The site on the YubB ferredoxin-like domain-containing protein from Rodentibacter posed a problem of mixed chemistry. Its aromatic rings lay among charged side chains and loop backbone groups, so a binder had to cover nonpolar surface while accommodating the polar groups beside it. A 72-residue minibinder was mutated against this site, and each mutant was built on and compared with the running best. All structures and outcomes described here were computed, and none was measured experimentally.

Target sequence: MPNWCQNVLIIECFDEQRALFCKKLFSLDERGQYYLDFGQLVPMPEALLKTTSTFNEHYKLLQMNVHKRFSAKLIKQFIKKCEQKRIRWLAKQCHWTIEHFVYWLEKRPNEQRILNFDVALAKQYVENLTQYGATDWYQWSLANWGCKWNANTDNCFVDIDDGRGIVCEFDTPWSPPEEWFATLCETFSNYQMRLAYFEPGMWFAGELISDTQGGYSSNWIDDSEMKTFILREFHWGFTEEEE

Starting binder sequence: ELTEHMLRVLARFLEMERELYEDLEKRSGSDDDGDDDDDDRRERMEQFYHLYNFFMRFFRRHQEREEREEEE

Predicted structure:
């Protein structure tokens, strides 16, 4: 379970552009209520939605010049330790290039399981990088939203008629969605917008403030001001309310 | 310039990095794939990536602001 970062977004919009903000920020649930949807402003490519996310880097071997020798150095980098002697011997005996190794591995499902090296997935990652700039949905969401998941709808609150403008409260895993906010500022470049955030697990808070010229500034809240800021922006008590 | 508060958060962040590195070294020569351990390791990796990107972006903005002020 991630440390949930709490966010409050306020957009000072009082004119007819409010309808466009609603279209670019929100989706409707089954009851017709607005909820924040990062995908309305920054849509994830459909091809990435069901991709597998892993932390292995086997696809990087396929990005190299595949006519290079599959050297001992590359074997040490990409092949799990207990198999390195065997693969090194094969590569030496067969005079393998990277291309030879990948073809040999691709034809041998048993070797792919033994080496924990999925050739089809590695090829898919290379293609996804070329087309979308990311290997999978997770890398894409980090790069384009700034967080793993879309806004958490369980605690989402939206008020489009607040006296301050459009107000949205929502949670994100570990950190605020800074990349998404950056795109919001670029898209609606002449509006005052502020995203206040608070992560109680690591005990940090701050605010992102549009500069009304397509950018924004980032202000970290000093420890001496944290409790005042949290009470003001998030209505947190510092007594037993967290129980 | 970094505040005392930022340094404390960064220290907790660096401790997470140290724990992640130690966990990876334990797994380098073994076939340990317990489901609960893998989920915990992945979650620590995810927290590390989120916080690293967030703090480094903030740090770069702070340095750029200081450089601009020195030019004036």
């Amino acid at each position: 379970m991630p440390n949930w970062c709490q966010n409050v977004l306020i957009i000072e919009c009082f004119d007819e552009q409010r309808a466009l903000f609603c279209k670019k920020l929100f989706s409707l649930d089954e009851r017709g209520q607005y909820y924040l949807d990062f995908g309305q402003l920054v849509p994830m490519p459909e091809a990435l939605l069901k991709t597998t996310s892993t932390f292995n880097e086997h696809y990087k071997l396929l990005q190299m010049n595949v006519h290079k020798r599959f050297s001992a150095k590359l074997i040490k980098q990409f092949i799990k330790k207990c198999e390195q002697k065997r693969i090194r011997w094969l590569a030496k005996q067969c005079h393998w290039t990277i291309e030879h190794f990948v073809y040999w591995l691709e034809k041998r499902p048993n070797e792919q399981r033994i080496l924990n090296f999925d050739v089809a997935l590695a090829k898919q990652y290379v293609e996804n990088l070329t087309q979308y700039g990311a290997t999978d949905w997770y890398q894409w969401s980090l790069a384009n939203w700034g967080c793993k998941w879309n806004a958490n709808t369980d605690n989402c609150f939206v008020d489009i008629d607040d006296g301050r403008g459009i107000v949205c409260e929502f949670d994100t895993p570990w950190s605020p969605p800074e990349e998404w906010f950056a795109t919001l500022c670029e898209t609606f470049s002449n509006y005052q917008m502020r995203l206040a955030y608070f992560e109680p697990g690591m005990w940090f808070a701050g605010e992102l403030i549009s500069d009304t010229q397509g950018g924004y500034s980032s202000n970290w809240i000093d420890d001496s001001e944290m409790k005042t800021f949290i009470l003001r922006e998030f209505h947190w008590g510092f007594t037993e309310e967290e129980e | 310039e970094l505040t005392e508060h930022m340094l404390r958060v960064l220290a907790r962040f660096l401790e997470m990095e140290r724990e992640l590195y130690e966990d990876l070294e334990k797994r380098s020569g073994s076939d340990d794939d317990g489901d609960d351990d893998d989920d915990d390791r992945r979650e620590r990796m995810e927290q590390f990536y989120h916080l690293y990107n967030f703090f480094m972006r903030f740090f770069r903005r702070h340095q750029e602001r200081e450089e601009r002020e020195e030019e004036e």

In the starting model, binder helix 1 lay against target residues G201 to F204, W220 and D223. Helix 2 ran from target F55 and Y138, past the loop bearing W174, to E178 and Y216. Mutations always refer to the binder.

## Mutant 1: R42M+F54L

Put simply, R42M+F54L was predicted to make the binder stick to the target less tightly. In helix 2, binder R42 had only grazed target S53, F55 and Y138, whereas F54 had packed against target S175, P176, Y197 and F204. The mutant could not be placed reliably, and this comparison alone could not apportion the loss between the mutations.

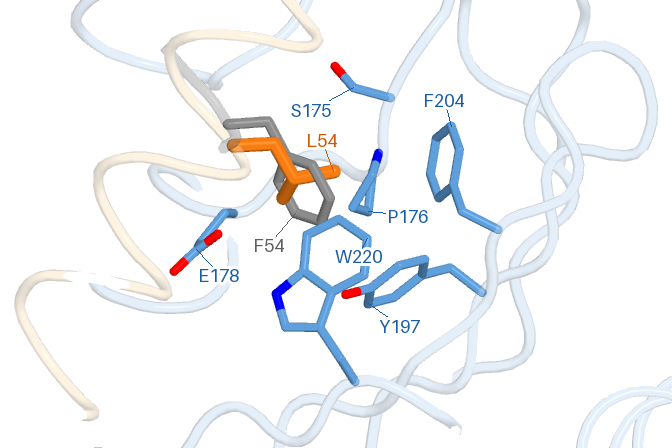
F54L is shown near target P176, Y197 and F204, with the old side chain gray, the new one orange and target residues blue. These views use one predicted model apiece and draw its polar contacts as dashes; the discussion ignores those that don't recur across predictions.

## Mutant 2: R42T+F54Y

For this binder, R42T+F54Y was predicted to hinder binding. Threonine shortened position 42, while tyrosine kept the ring at 54 and added a hydroxyl. That hydroxyl may have been hard to accommodate among target P176, Y197 and F204, but no dependable pose emerged and neither mutation was tested alone.

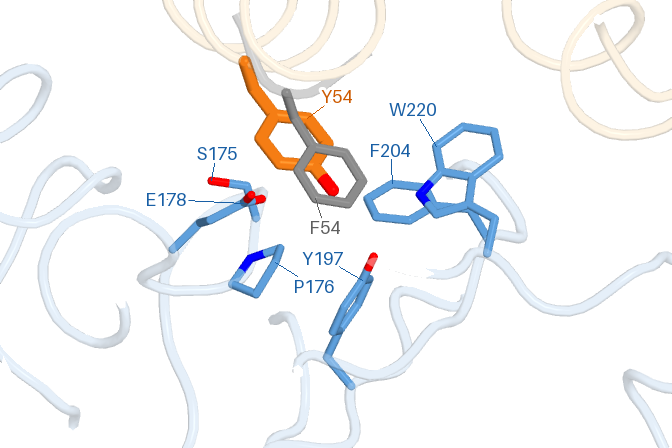
F54Y is shown with target S175, P176, Y197 and F204.

## Mutant 3: E43R

The E43R mutant was expected to bind more weakly than the running best. Binder E43, in helix 2, had packed against target M1 and hydrogen-bonded to its backbone. A longer, positive side chain may have been ill suited to the target's amino terminus, although the mutant's position was too uncertain to confirm this.

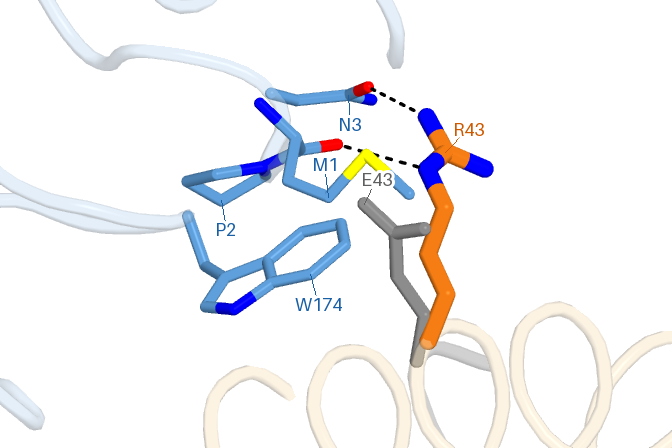
E43R is shown with target M1, P2, N3 and W174.

## Mutant 4: F54L

Given F54L alone, the binder was predicted to bind the target worse. This mutation was therefore unfavorable even with R42 intact. No trustworthy pose was obtained, but leucine presumably could not reproduce the broad, flat contact that phenylalanine made with target P176, Y197 and F204.

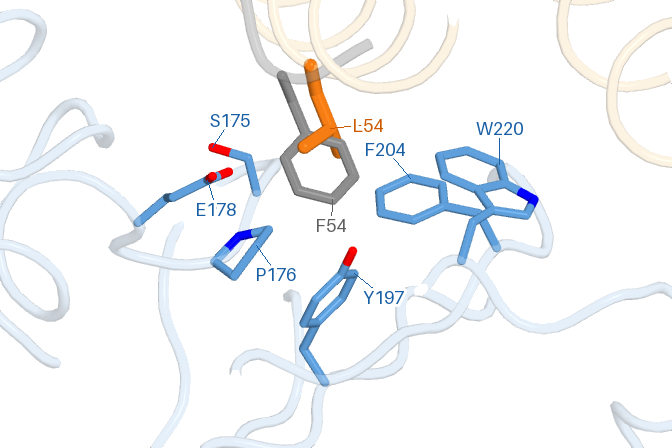
F54L is shown with target P176, Y197, F204 and W220.

## Mutant 5: L51I

L51I was predicted to loosen the binder's hold on the target. Binder L51, in helix 2, had rested on target M202 and F204. Isoleucine is equally nonpolar but branches nearer the backbone, which could have disturbed the fit or the helix itself. The new contacts remained unresolved.

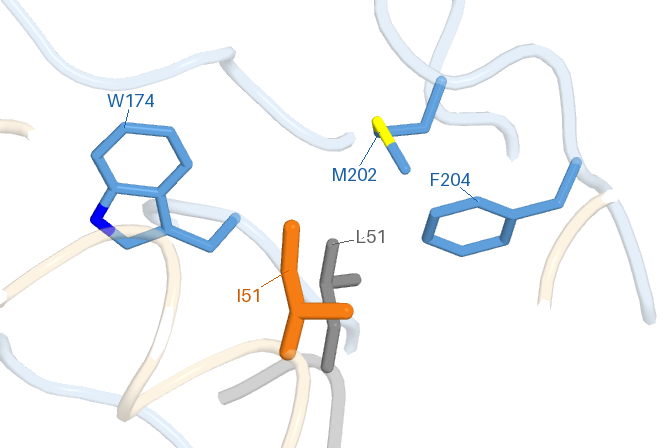
L51I is shown with target W174, M202 and F204.

## Mutant 6: F13Y+R42K

F13Y+R42K was computed to be roughly neutral for binding. Both original residues were peripheral: binder F13, in helix 1, just brushed target M202, and R42 lay lightly against target S53, F55 and Y138. Conservative changes at such positions might well matter little, though the mutant's uncertain placement left this reading tentative. The starting design remained the running best.

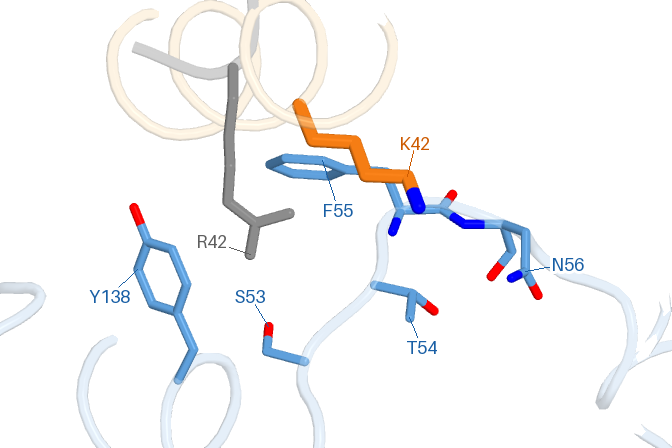
R42K is shown near target S53, F55 and Y138, with the mutant laid onto the earlier design's pose.

## Mutant 7: Y49Q

The Y49Q mutant was expected to show stronger binding than the running best. Binder Y49, in helix 2, had packed only against target F55. Glutamine kept that contact, reached target L142 and hydrogen-bonded to target Y138, while binder E46 lost its own bond to Y138. Elsewhere, binder H5 and R57 gained hydrogen bonds to target W220 and Y216, respectively, and E43 met target W174. A less bulky side chain may have let the helix settle more closely. Y49Q was carried forward.

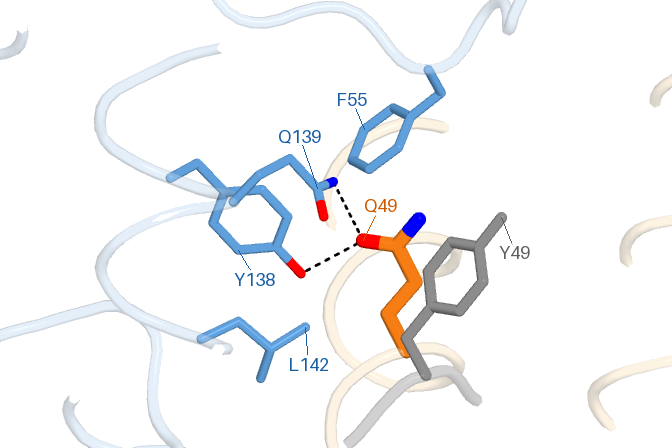
Y49Q is shown with target F55, Y138, Q139 and L142.

## Mutant 8: F55E

With F55E, the binder was predicted to bind far worse. Binder F55, in helix 2, had packed against target F204 in the running best. The mutant had no credible pose. Glutamate probably both removed ring packing and put a charge against a nonpolar surface, where shedding water is costly.

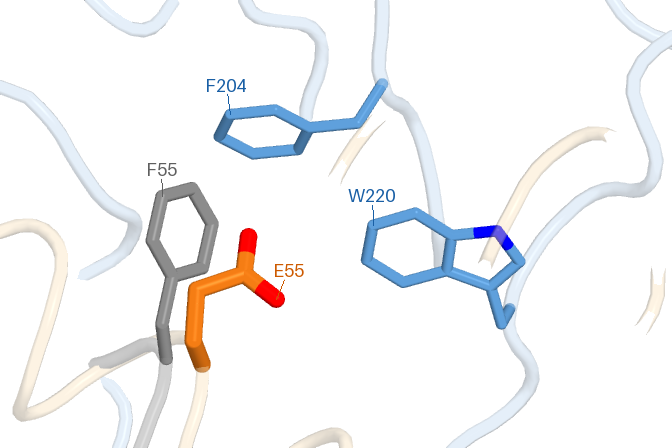
Binder F55E is shown with target F204 and W220.

## Mutant 9: E46S

In plain terms, E46S was predicted to weaken the binder's grip. Binder E46, in helix 2, had packed against target F55, Y138, K148 and W174 and formed a salt bridge with K148. Serine was probably too short to fill this space or reach the lysine, although the mutant's contacts could not be established.

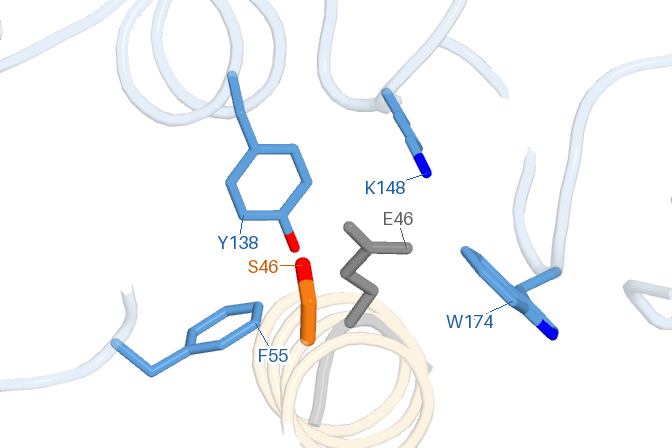
E46S is shown near target F55, Y138, K148 and W174, with the mutant laid onto the earlier design's pose.

## Mutant 10: H5S

For this binder, H5S was predicted to help binding. Binder H5, early in helix 1, had hydrogen-bonded to target W220 and the backbone of W203 and D223, and had packed against W220, D223 and M226. Serine kept the bond to W220 and lay against target D222 and D223. Meanwhile, binder T3 gained a hydrogen bond to target D222, and binder R8 bonded to the backbone of target M202 and W203. Removing the ring apparently made room for these neighbors to engage. H5S was retained.

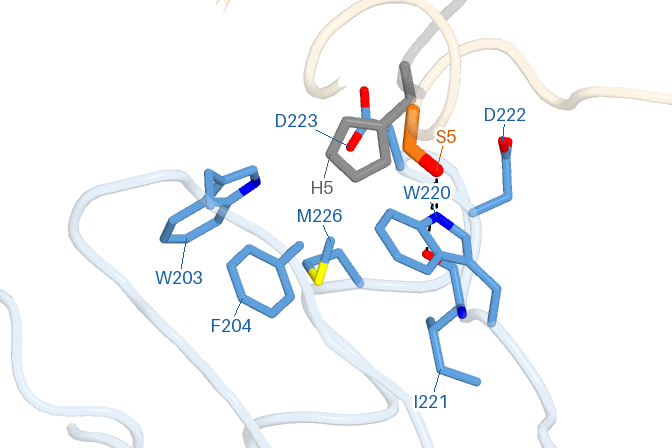
H5S is shown with target W203, W220, D222, D223 and M226.

## Mutant 11: E46Q+H50Q

The E46Q+H50Q mutant was expected to bind more strongly than the running best. Binder Q46 preserved the glutamate's packing, replaced the salt bridge to target K148 with a hydrogen bond, and bonded through its backbone to target Y138. One helical turn away, Q50 gave up the histidine's packing on target Y138, K148 and P173 but stayed against L142, C147 and W174. It kept the hydrogen bond to the K148 backbone and added bonds to S175 and the P173 backbone.

Binder Q49 also bonded to target Q139, L51 shifted from target M202 to W174, and R42 lost a bond to the target S53 backbone. Amides both donate and accept hydrogen bonds, which plausibly suited these loops, but neither mutation could be credited separately. Both were carried forward.

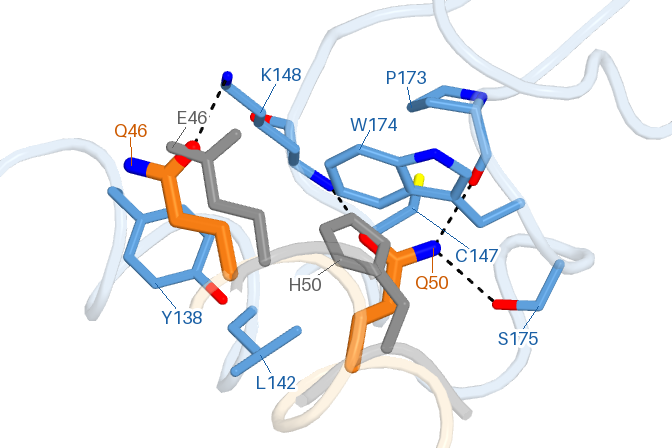
E46Q+H50Q is shown with target Y138, K148, P173, W174 and S175.

## Mutant 12: Q50R

Given Q50R, the binder was predicted to bind the target far worse. Binder Q50 had been enclosed by target L142, C147 and W174 and bonded to the surrounding loops. Arginine was probably too long for this space and would have brought positive charge near target K148. No reliable structure was available to check either explanation.

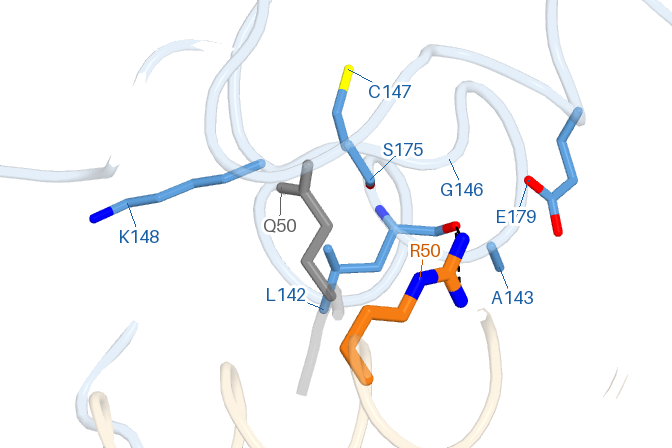
Q50R is shown with target L142, C147, K148 and S175.

## Mutant 13: R42A

R42A was predicted to leave the binder sticking about as tightly as before. Binder R42 had packed against target F55, which alanine scarcely reached, and binder R12 gained a hydrogen bond to the target G201 backbone. The arginine appeared dispensable at this edge of the interface, but the mutation was not adopted.

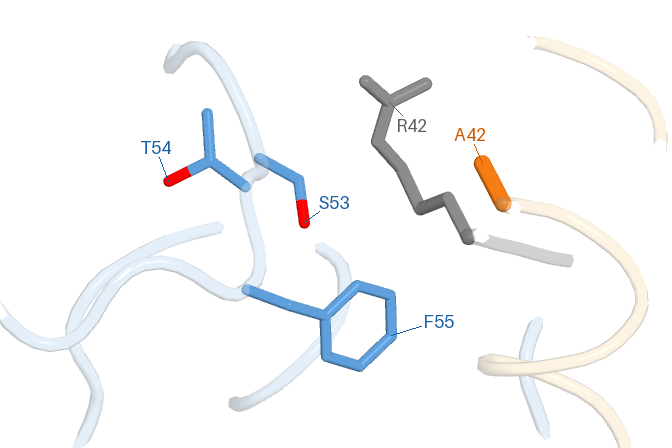
R42A is shown with target S53, T54 and F55.

## Mutant 14: R57N

R57N was computed to have little effect on binding. Binder R57, in helix 2, had formed salt bridges with target E178 and E179 and a hydrogen bond to Y216. Asparagine made only a hydrogen bond to E178, while binder R61 gained one to the target Y216 backbone. The salt bridges may have contributed little net energy, as is common near solvent. R57 was kept.

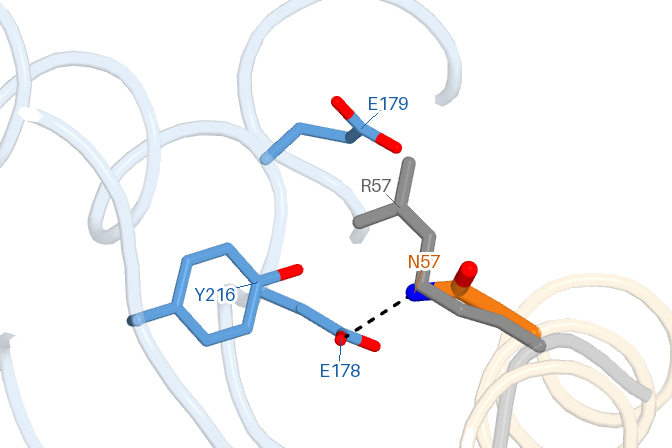
R57N is shown with target E178, E179 and Y216.

## Mutant 15: Q49I

The Q49I mutant was expected to bind on a par with the running best. Isoleucine lost the glutamine's hydrogen bonds to target Y138 and Q139 but packed against target F55 as well as L142. Nonpolar contact apparently could stand in for those bonds, suggesting that the earlier gain over tyrosine owed more to size than to polarity. Q49 stayed in the running best.

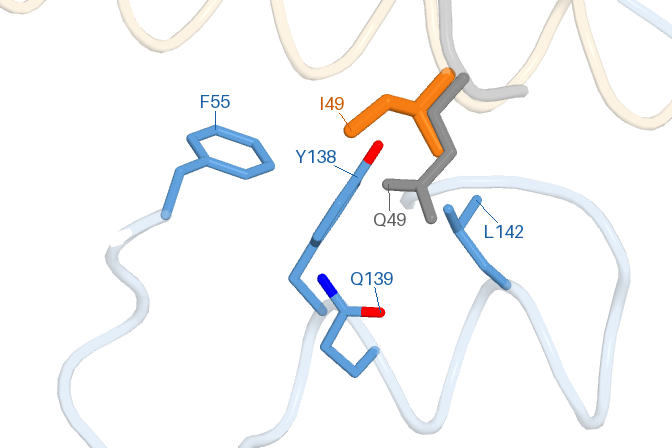
Q49I is shown with target F55, Y138, Q139 and L142.

## Mutant 16: F58Q

With F58Q, the binder was predicted to bind the target better. Binder F58, in helix 2, had packed only against target W220. Glutamine maintained that contact and added hydrogen bonds to target E178 and S218, so an amide seemed to suit this border between aromatic and polar surface. Elsewhere, the backbone of binder S5 bonded to target D222, and binder R61 lost its packing on target Y216. F58Q was carried forward.

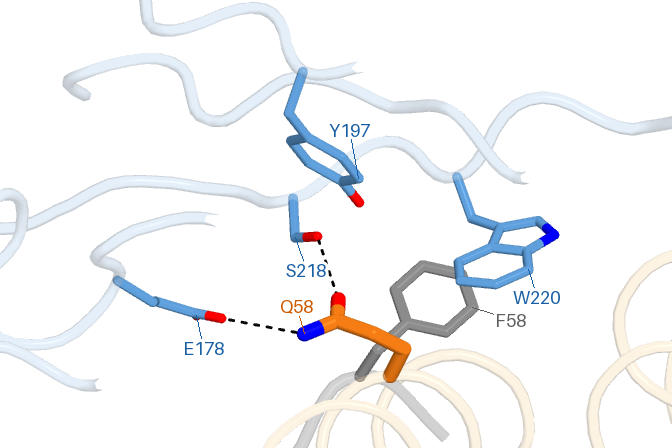
F58Q is shown with target E178, Y197, S218 and W220.

## The resulting design

The best design overall carried H5S+E46Q+Y49Q+H50Q+F58Q. It was predicted to bind far better than the starting design, and its interface was modelled with confidence.

Final binder sequence: ELTESMLRVLARFLEMERELYEDLEKRSGSDDDGDDDDDDRRERMQQFQQLYNFFMRQFRRHQEREEREEEE

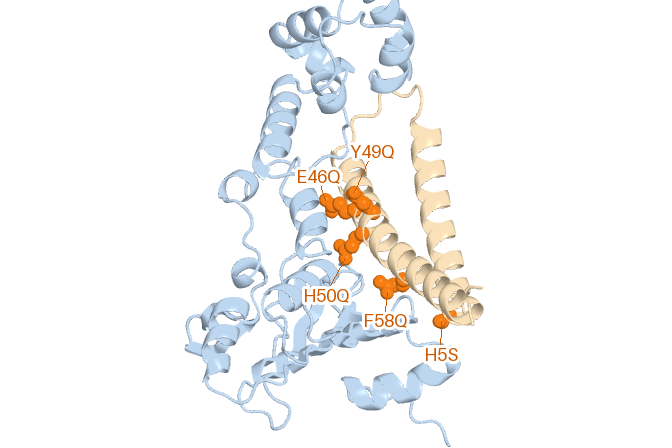
The final complex is shown with the target pale blue, the binder pale orange and the side chains that differ from the start as orange spheres.

## What the target wanted from a binder

The predictions favored a nonpolar center on helix 2, with binder F54 against target P176, Y197 and F204, binder F55 against target M202, F204 and W220, and leucine at 51. In helix 1, binder M6, V9 and M16 covered target W220 and M202 in the model, while R8 and R12 bonded to the backbone of target G201 to W203, though none of these was varied.

Around this center, the predictions favored neutral polar side chains: glutamines together at 46 and 50 for the target K148 and W174 loops, glutamine at 58 for target E178 and S218, and a small serine at 5 beside target W220 and D222. Position 49 did equally well with glutamine or isoleucine, and positions 42 and 57 tolerated alanine and asparagine, respectively.

The predictions argued most strongly against glutamate at binder position 55 and arginine at 50. They also disfavored leucine at 54, isoleucine at 51, serine at 46 and arginine at 43.